# Reshaping a minibinder against a bacterial globin

The target was a globin domain-containing protein from Planctomycetota, and the starting design was a helical minibinder of 71 residues. Every structure and every effect on binding described here was computed by a predictive model, not measured.

Target sequence: MNSTLSAAQADMIKQSFGLLSSQAAEIVDQFYDNLFKAAPGVRSMFPSDMTEQKRHLLSAIKLVVQNADRLHALEAPLNEMGARHVGYGAKPEHYPVVRDTLLATLAEIAGNAWTDEIQAAWTEALNLVAAAMLRGAEGQKRLAA

Starting design: SSFFDHMSKYLSPEDLREFRRMMEAFEELEEEEEEDGDGGSEERRDARLLLMLAMLFYPLIKALNHAFSNQ

In silico complex, binder last:
């Protein structure tokens, strides 16, 4: 297993999201605005009413926060999920777009409360998820080749 | 007639069935759960996390692939 979140980093993620949770609607609104600005062609794939997508995003963030101290234990199922997403058209460059959009959004909403330590903790957590999916995707491509 | 009706222009029937199955599985787990940190349900929390991540990433990946393929 490569790096894991320290207990302090997991606590920092939980505490920082606790402070941001009153702005949860703003976080998910801003995420999709930022995504559509970064990748304008994406917008047509989503309906005008984004309520469901915003609800799914918020739930995903909450679940990552709730499980921040054990993300490392999910390597195998995250590998499988990443491998499945290759069949959906996933490419390695797609994951940084999602990760960086979320990080930028959290930083924007948190403002001066967003410290270098908070940034590092969230980056590590999101990298654990993305890297595990990418490792699964890479393994599938090698087997198919 | 919301997300699924819109996505039917871009997704195969097989992809739509799979996403619907994921949503149904998540709703079943959501019914069983309160968001208060129940430690006796680790397998259910893991399943909820994994399904929600899949439900988040699936439409995002399809949309990004569509957008970049048209460039």
């Amino acid at each position: 297993m490569n790096s894991t979140l320290s207990a302090a980093q997991a606590d920092m993620i939980k505490q920082s999201f606790g402070l941001l949770s009153s702005q949860a609607a703003e976080i998910v609104d801003q995420f999709y605005d930022n995504l559509f600005k970064a990748a304008p062609g994406v917008r047509s794939m989503f309906p005008s009413d984004m309520t469901e997508q915003k609800r799914h995003l918020l739930s995903a963030i909450k679940l990552v926060v709730q499980n921040a101290d054990r993300l490392h234990a999910l390597e195998a199922p995250l590998n499988e999920m990443g491998a499945r997403h290759v069949g959906y058209g996933a490419k390695p460059e797609h994951y940084p777009v999602v990760r960086d959009t979320l990080l930028a959004t959290l930083a924007e909403i948190a403002g001066n409360a967003w410290t270098d330590e908070i940034q590092a903790a969230w980056t590590e957590a999101l990298n654990l998820v993305a890297a595990a999916m990418l490792r699964g995707a890479e393994g599938q491509k090698r087997l198919a080749a | 007639s919301s997300f699924f009706d819109h996505m039917s222009k871009y997704l195969s029937p097989e992809d739509l069935r799979e996403f619907r199955r994921m949503m149904e599985a998540f709703e079943e787990l959501e019914e069983e759960e309160e968001e208060d940190g129940d430690g006796g349900s680790e397998e259910r929390r893991d399943a909820r996390l994994l399904l929600m991540l899949a439900m988040l990433f699936y439409p995002l990946i399809k949309a990004l692939n569509h957008a970049f393929s048209n460039q």

The binder's third helix carried most of the interface, laying hydrophobic side chains along the target's helices. Its first helix covered the target's Ser44 to Pro47, and its second reached the target's Tyr88. Each round mutated the template, meaning the best binder so far.

## The long helix and its flanks

Round 1 combined Y10D, L50F and K62R. The binder's Tyr10 had hydrogen-bonded to the backbone of target Ser44 and touched Met45, while its Leu50 lay against target Pro77 and Leu78, and its Lys62 against target Tyr88. Predicted binding was far weaker. No reliable complex emerged, so a misplaced charge or an oversized ring could only be suspected.

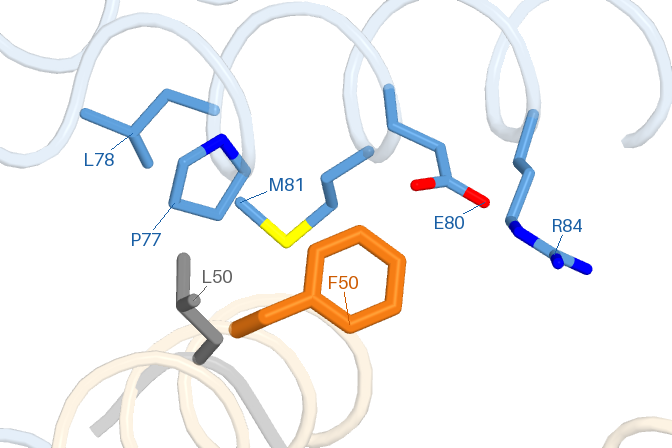
Binder mutation L50F near target Pro77, Leu78 and Met81, with the old side chain gray, the new one orange and target residues blue. In every panel, a dashed line is a polar contact in that particular model; the discussion ignores those that don't recur across predictions.

Round 2 tried E35L, R45Y and Y58F. Binder Glu35 had no lasting partner, binder Arg45 grazed target Gln66 and Asn67, and binder Tyr58 rested on target Tyr88 with a backbone hydrogen bond to His85. The variant was inferior by the score. The new tyrosine hydrogen-bonded to target Gln66, but the His85 bond disappeared and binder Arg48 left target Leu63, losses that may have outweighed the gain.

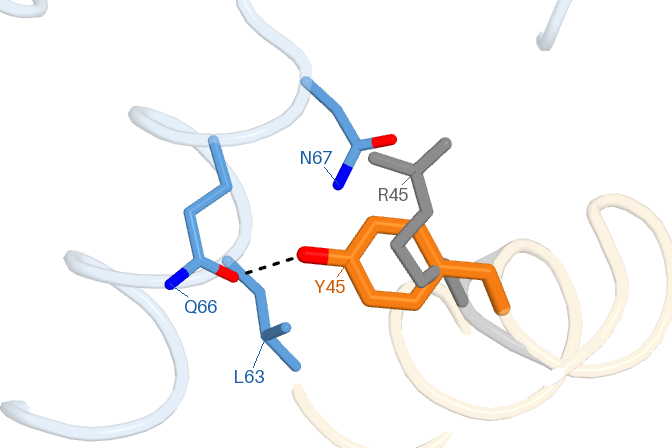
Binder mutation R45Y beside target Leu63, Gln66 and Asn67.

Round 3 paired Y58F, at the same site on target Tyr88, with E42R, which replaced a glutamate salt-bridged to target Arg70. Predicted binding was stronger, and this became the template. Binder Phe58 kept the tyrosine's contacts, suggesting that the hydroxyl was dispensable. Binder Arg42 lay against target Arg70 despite their like charges, so the contacts did not explain the gain.

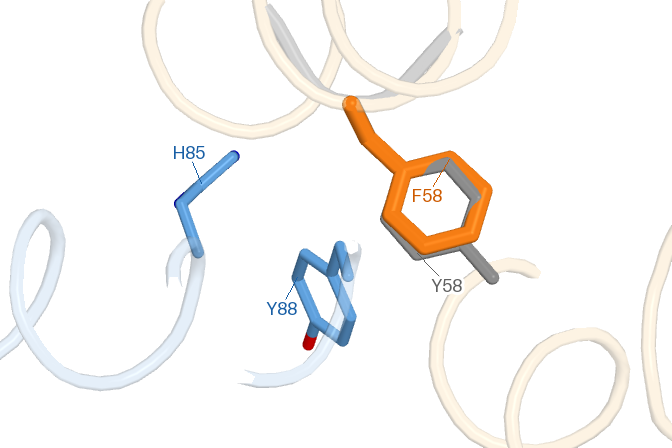
Binder mutation Y58F with target His85 and Tyr88.

## Around the target's Phe46 and Pro47

Round 4 introduced F3W, Y10W and E18Q. Binder Phe3 had nestled against target Phe46, Pro47 and Gln53, and binder Tyr10 against target Ser44 and Met45. Binder Glu18 had formed a salt bridge with target Arg84 and a hydrogen bond with Tyr88. The result was far inferior by the score. Binder Trp10 preserved the old contacts, but Trp3 missed target Phe46 and the glutamine lost both polar links. Either loss could have mattered.

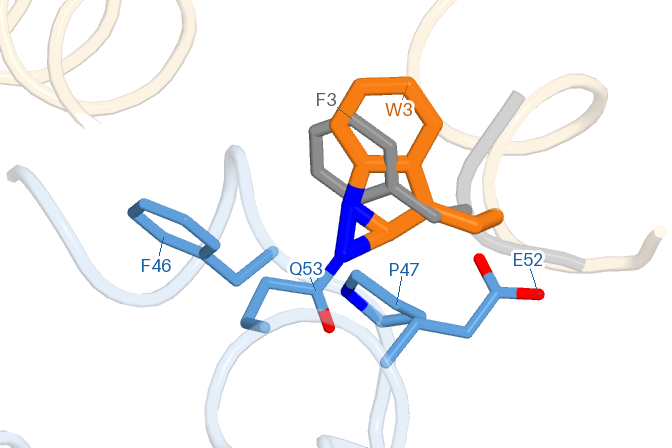
Binder mutation F3W near target Phe46, Pro47 and Gln53.

In round 5, F3Y altered the same ring on target Phe46, alongside L64H and F68W. Binder Leu64 had touched target Val42 and His94, and binder Phe68 had shared that histidine. Predicted binding became much weaker, and the binder could not be placed with confidence. A polar histidine in a leucine's hydrophobic seat was one possible cause.

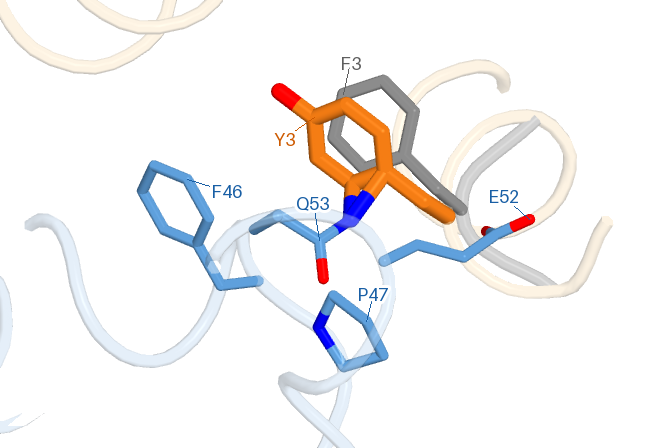
Binder mutation F3Y near target Phe46, Pro47 and Gln53.

## From the target's His56 to its Ala90 loop

Round 6 made M52L and P59Q. Binder Met52 had spanned target His56, Ser59, Ala60 and Leu63, whereas binder Pro59 only brushed target Phe46. By the score, the pair was far inferior. There was no trustworthy pose to inspect, though removing a proline could have changed the shape of the long helix.

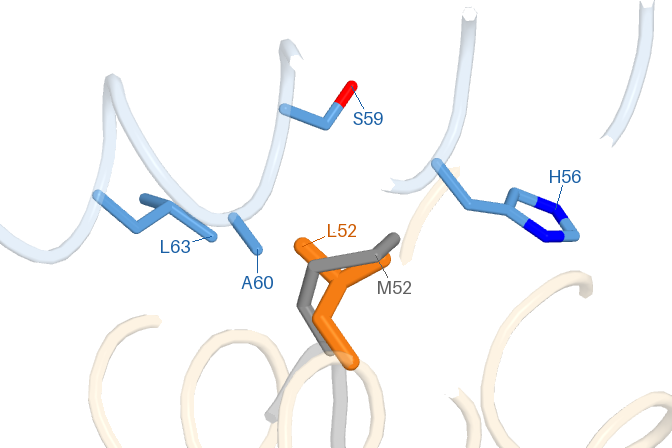
Binder mutation M52L among target His56, Ser59, Ala60 and Leu63.

Round 7 brought L56A, I61V and K62V. Binder Leu56 had met target Leu57 and Ala60, binder Ile61 had sat among target His85, Tyr88, Ala90, His94 and Tyr95, and binder Lys62 had leaned on target Tyr88. Much weaker predicted binding followed. On the target, the alanine retained only Leu57, the valine at 61 kept Tyr88 and Ala90, and the valine at 62 hardly reached anything. Shortening all three probably removed too much packing.

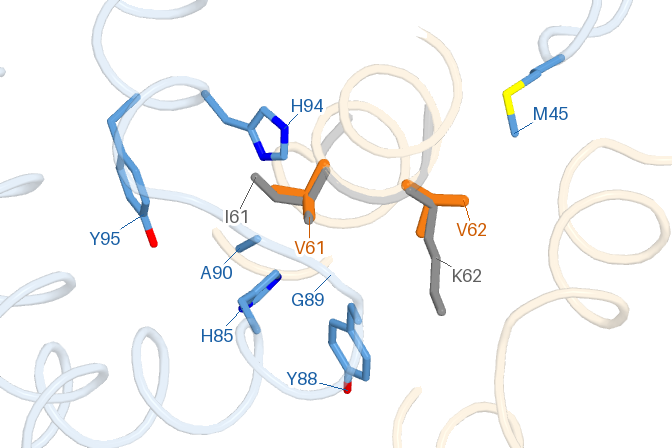
Binder mutations I61V and K62V with target Met45, Tyr88, Ala90 and His94.

Round 8 joined Y10F, which removed the hydroxyl from the tyrosine bonded to target Ser44, with M52L near target His56 and I61V near target Ala90. This design was superior by the score and became the template. Binder Phe10 still lay on target Ser44 and Met45, binder Leu52 gave up target Leu63, and binder Val61 settled on target Gly89 and Ala90.

Elsewhere, binder Phe26 and Leu56 gained target His56, and binder Phe57 gained target His94, so the helices may have seated better. In hindsight, M52L and I61V were unlikely to have caused the earlier setbacks alone.

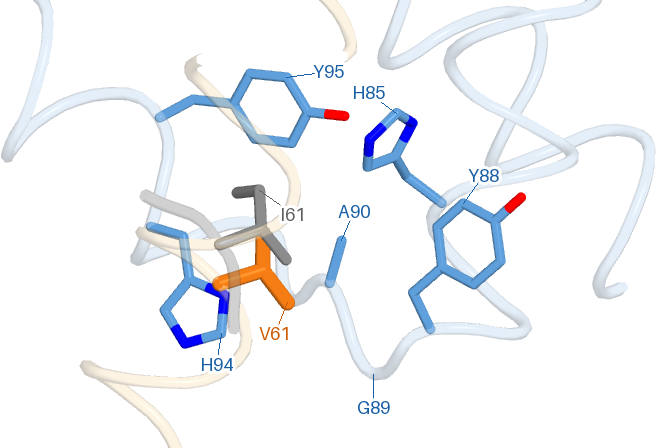
Binder mutation I61V beside target Tyr88, Gly89, Ala90 and His94.

## The hydrophobic surface near the target's Leu57 and Val98

Round 9 tested E18L and L56F. Binder Glu18 had hydrogen-bonded to target Tyr88, and binder Leu56 had contacted target His56 and Leu57. Predicted binding weakened sharply. The hydrogen bond vanished, and although the new ring reached target Phe31 and Val98, binder Phe26 and Leu52 came off target His56. The added bulk may have displaced its neighbours.

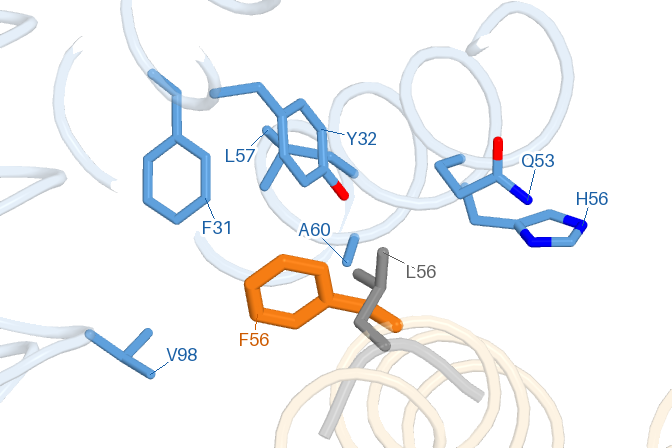
Binder mutation L56F among target Phe31, His56, Leu57 and Val98.

Round 10 exchanged three leucines through L50I, L56I and L64F. On the target, they had respectively touched Pro77 and Leu78, His56 and Leu57, and Val42 and His94. Predicted binding was essentially unchanged, and the template stayed. Those contacts survived, with binder Ile50 adding target Met81 and binder Phe64 adding target Val97. The swaps seemed tolerated, their gains perhaps offset by losses such as binder Leu60 leaving target Leu35.

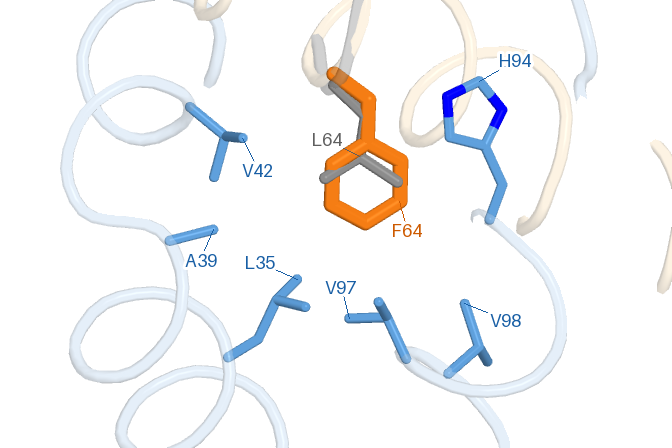
Binder mutation L64F near target Val42, His94 and Val97.

## The target's Glu52 and Met81 faces

Round 11 comprised F3Y, R48K and A54T. Binder Phe3 had covered target Phe46, Pro47 and Gln53, binder Arg48 target Leu63, and binder Ala54 target Met81. The combination proved far inferior by the score. The tyrosine made a backbone hydrogen bond with target Glu52 but abandoned Phe46 and Pro47, the lysine scarcely reached target Leu63, and the threonine moved to target His85. As in round 4, losing target Phe46 was a plausible contributor.

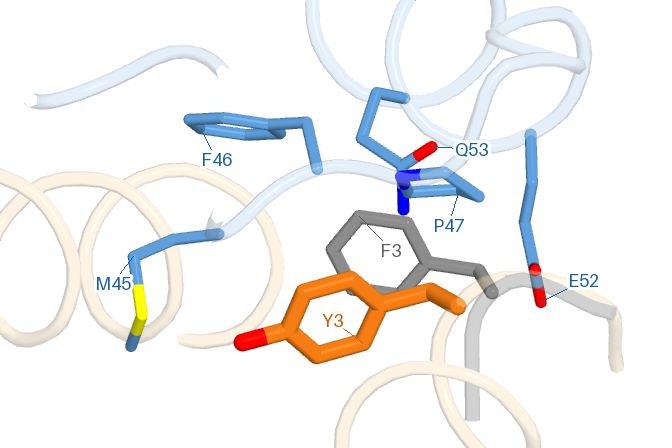
Binder mutation F3Y with target Phe46, Pro47, Glu52 and Gln53.

Round 12 applied M23Y, A54D and M55L. Binder Met23 had lacked a consistent partner, while binder Ala54 touched target Met81 and binder Met55 touched target His56. Stronger predicted binding made this the next template. Binder Tyr23 hydrogen-bonded to target Glu52, binder Asp54 kept target Met81 and added a salt bridge to Arg84, and binder Leu55 made a backbone hydrogen bond with target Gln53. Polar pairings beside the hydrophobic core probably helped, though no mutation was tested alone.

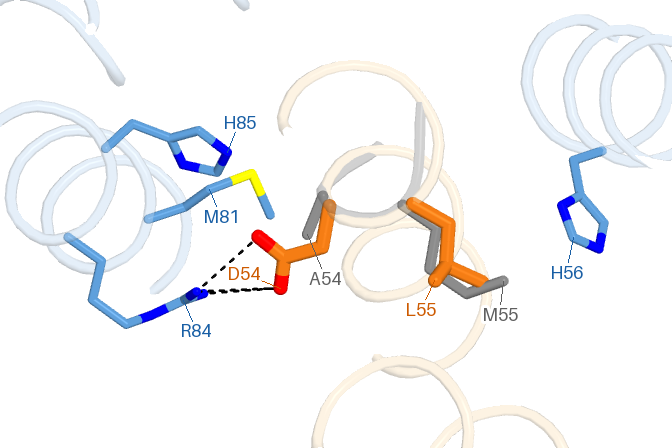
Binder mutations A54D and M55L with target His56, Met81 and Arg84.

Round 13 combined L50V with two reversions, D54A and V61I. Binder Leu50 had covered target Pro77, Leu78 and Met81, binder Asp54 had paired with target Arg84, and binder Val61 had met target Gly89 and Ala90. Binding was predicted to be far weaker. The salt bridge was gone, binder Val50 fell short of target Leu78, and binder Tyr23 lost its packing against target Glu52. Binder Ile61 additionally reached target Tyr88 and His94, which apparently did not compensate.

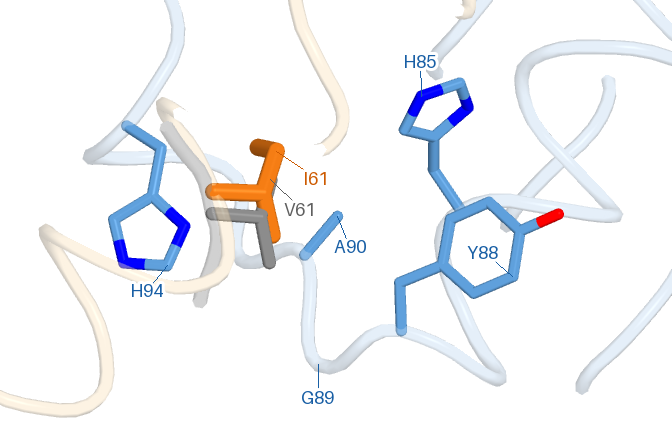
Binder mutation V61I beside target Tyr88, Gly89, Ala90 and His94.

## Along the binder's third helix

Round 14 used L52F and L56F. Both leucines had touched target His56, the first also meeting target Ser59 and Ala60 and the second target Leu57. The design came out inferior by the score. Binder Phe52 lost target Ala60, while binder Phe56 again reached target Phe31 and Val98, and binder Phe26 again left target His56. This echo of round 9 suggested that a ring at 56 disturbed the surrounding fit.

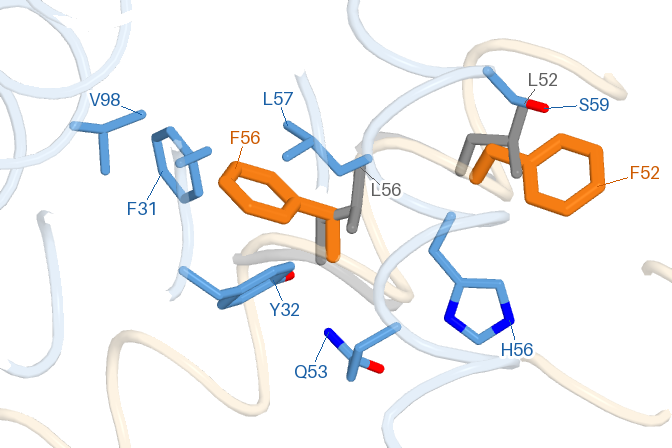
Binder mutations L52F and L56F among target Phe31, His56, Leu57, Ser59 and Val98.

Round 15 consisted of L50N and K62S. Binder Leu50 had occupied the target's Pro77, Leu78 and Met81 patch, and binder Lys62 had lain along target Tyr88, hydrogen-bonding to its backbone. Predicted binding was much weaker, with no dependable arrangement of the two chains. Short polar side chains were presumably poor substitutes on these largely nonpolar surfaces.

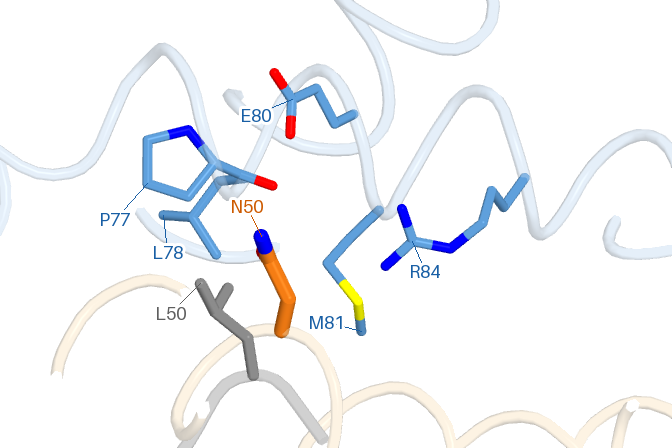
Binder mutation L50N near target Pro77, Leu78 and Met81.

Round 16 made F57Y, L60I and V61A. Binder Phe57 had been surrounded by target His85, His94, Tyr95, Val98 and Met133, with binder Leu60 on target Leu35 and binder Val61 on target Gly89 and Ala90. By the score, this variant was greatly inferior. The tyrosine lost both histidines and the alanine lost target Gly89, although the isoleucine gained target Phe31. An enclosed hydroxyl or thinner packing at the loop may have been responsible.

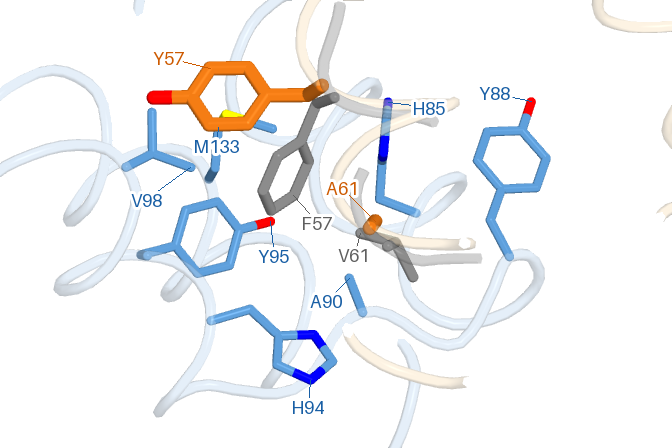
Binder mutations F57Y and V61A with target His85, Ala90, His94, Tyr95 and Met133.

Round 17 introduced D54N, F58H and A67Y. Binder Asp54 had bridged to target Arg84, binder Phe58 had rested on target Tyr88, and binder Ala67 had fitted against target Gly41 and Val42. Predicted binding turned out far weaker. The pose was too uncertain to interpret, but neutralizing the aspartate and crowding the alanine's site were both plausible costs.

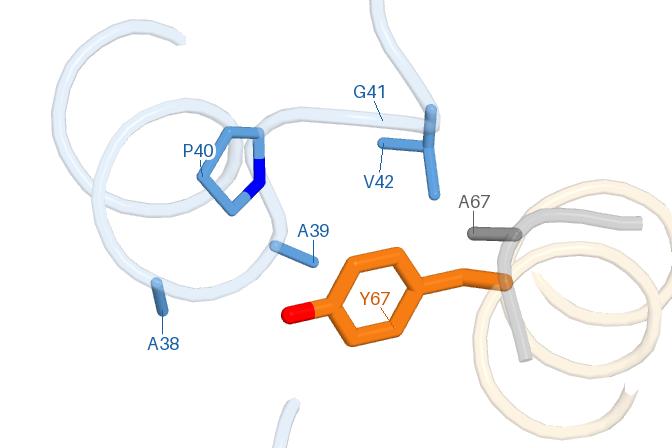
Binder mutation A67Y near target Pro40, Gly41 and Val42.

## The interface as a whole

The best design was the template from round 12, far superior to the start by the score. It carried Y10F, M23Y, E42R, M52L, A54D, M55L, Y58F and I61V.

Final design: SSFFDHMSKFLSPEDLREFRRMYEAFEELEEEEEEDGDGGSRERRDARLLLLLDLLFFPLVKALNHAFSNQ

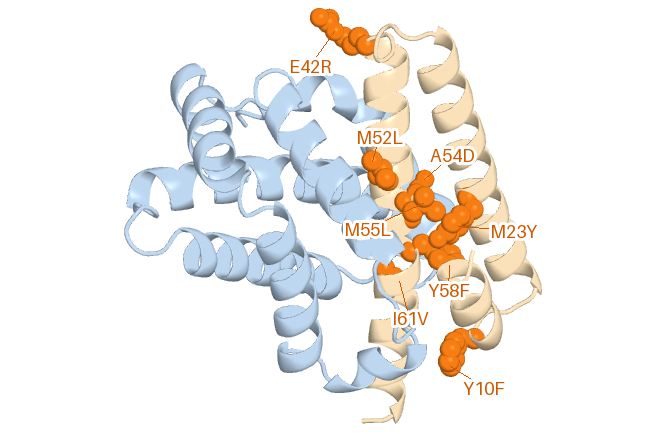
The final complex, with the target pale blue, the binder pale orange and side chains that differ from the start as orange spheres.

Because mutations always came in groups, preferences at single positions remained inferences. The predictions favored a hydrophobic third helix with closely fitted side chains: leucine at binder position 50 against target Pro77, Leu78 and Met81, leucines at 52 and 56 around target His56, and phenylalanine at 57 in the pocket by target Tyr95. Further along, they favored phenylalanine at 58 and lysine at 62 on target Tyr88, valine at 61 against the target's Ala90 loop, a hydrophobic residue at 64 and a small one at 67. Isoleucines at 50 and 56 with phenylalanine at 64 were tolerated together.

Around that core, the predictions favored phenylalanines at binder positions 3 and 10, covering target Phe46 and Met45. They also favored matched polar partners: binder Glu18 for target Tyr88, binder Tyr23 for target Glu52, and binder Asp54 for target Arg84.

They disfavored combinations that enlarged the binder's rings at 3 or 57, put a ring at 56, made 50 or 64 polar, replaced the proline at 59, removed the acids at 18 or 54, or shortened 56, 61 and 62 together. New contacts alone were not enough, since several variants reached further across the target while giving up established packing, and their predicted binding was weaker.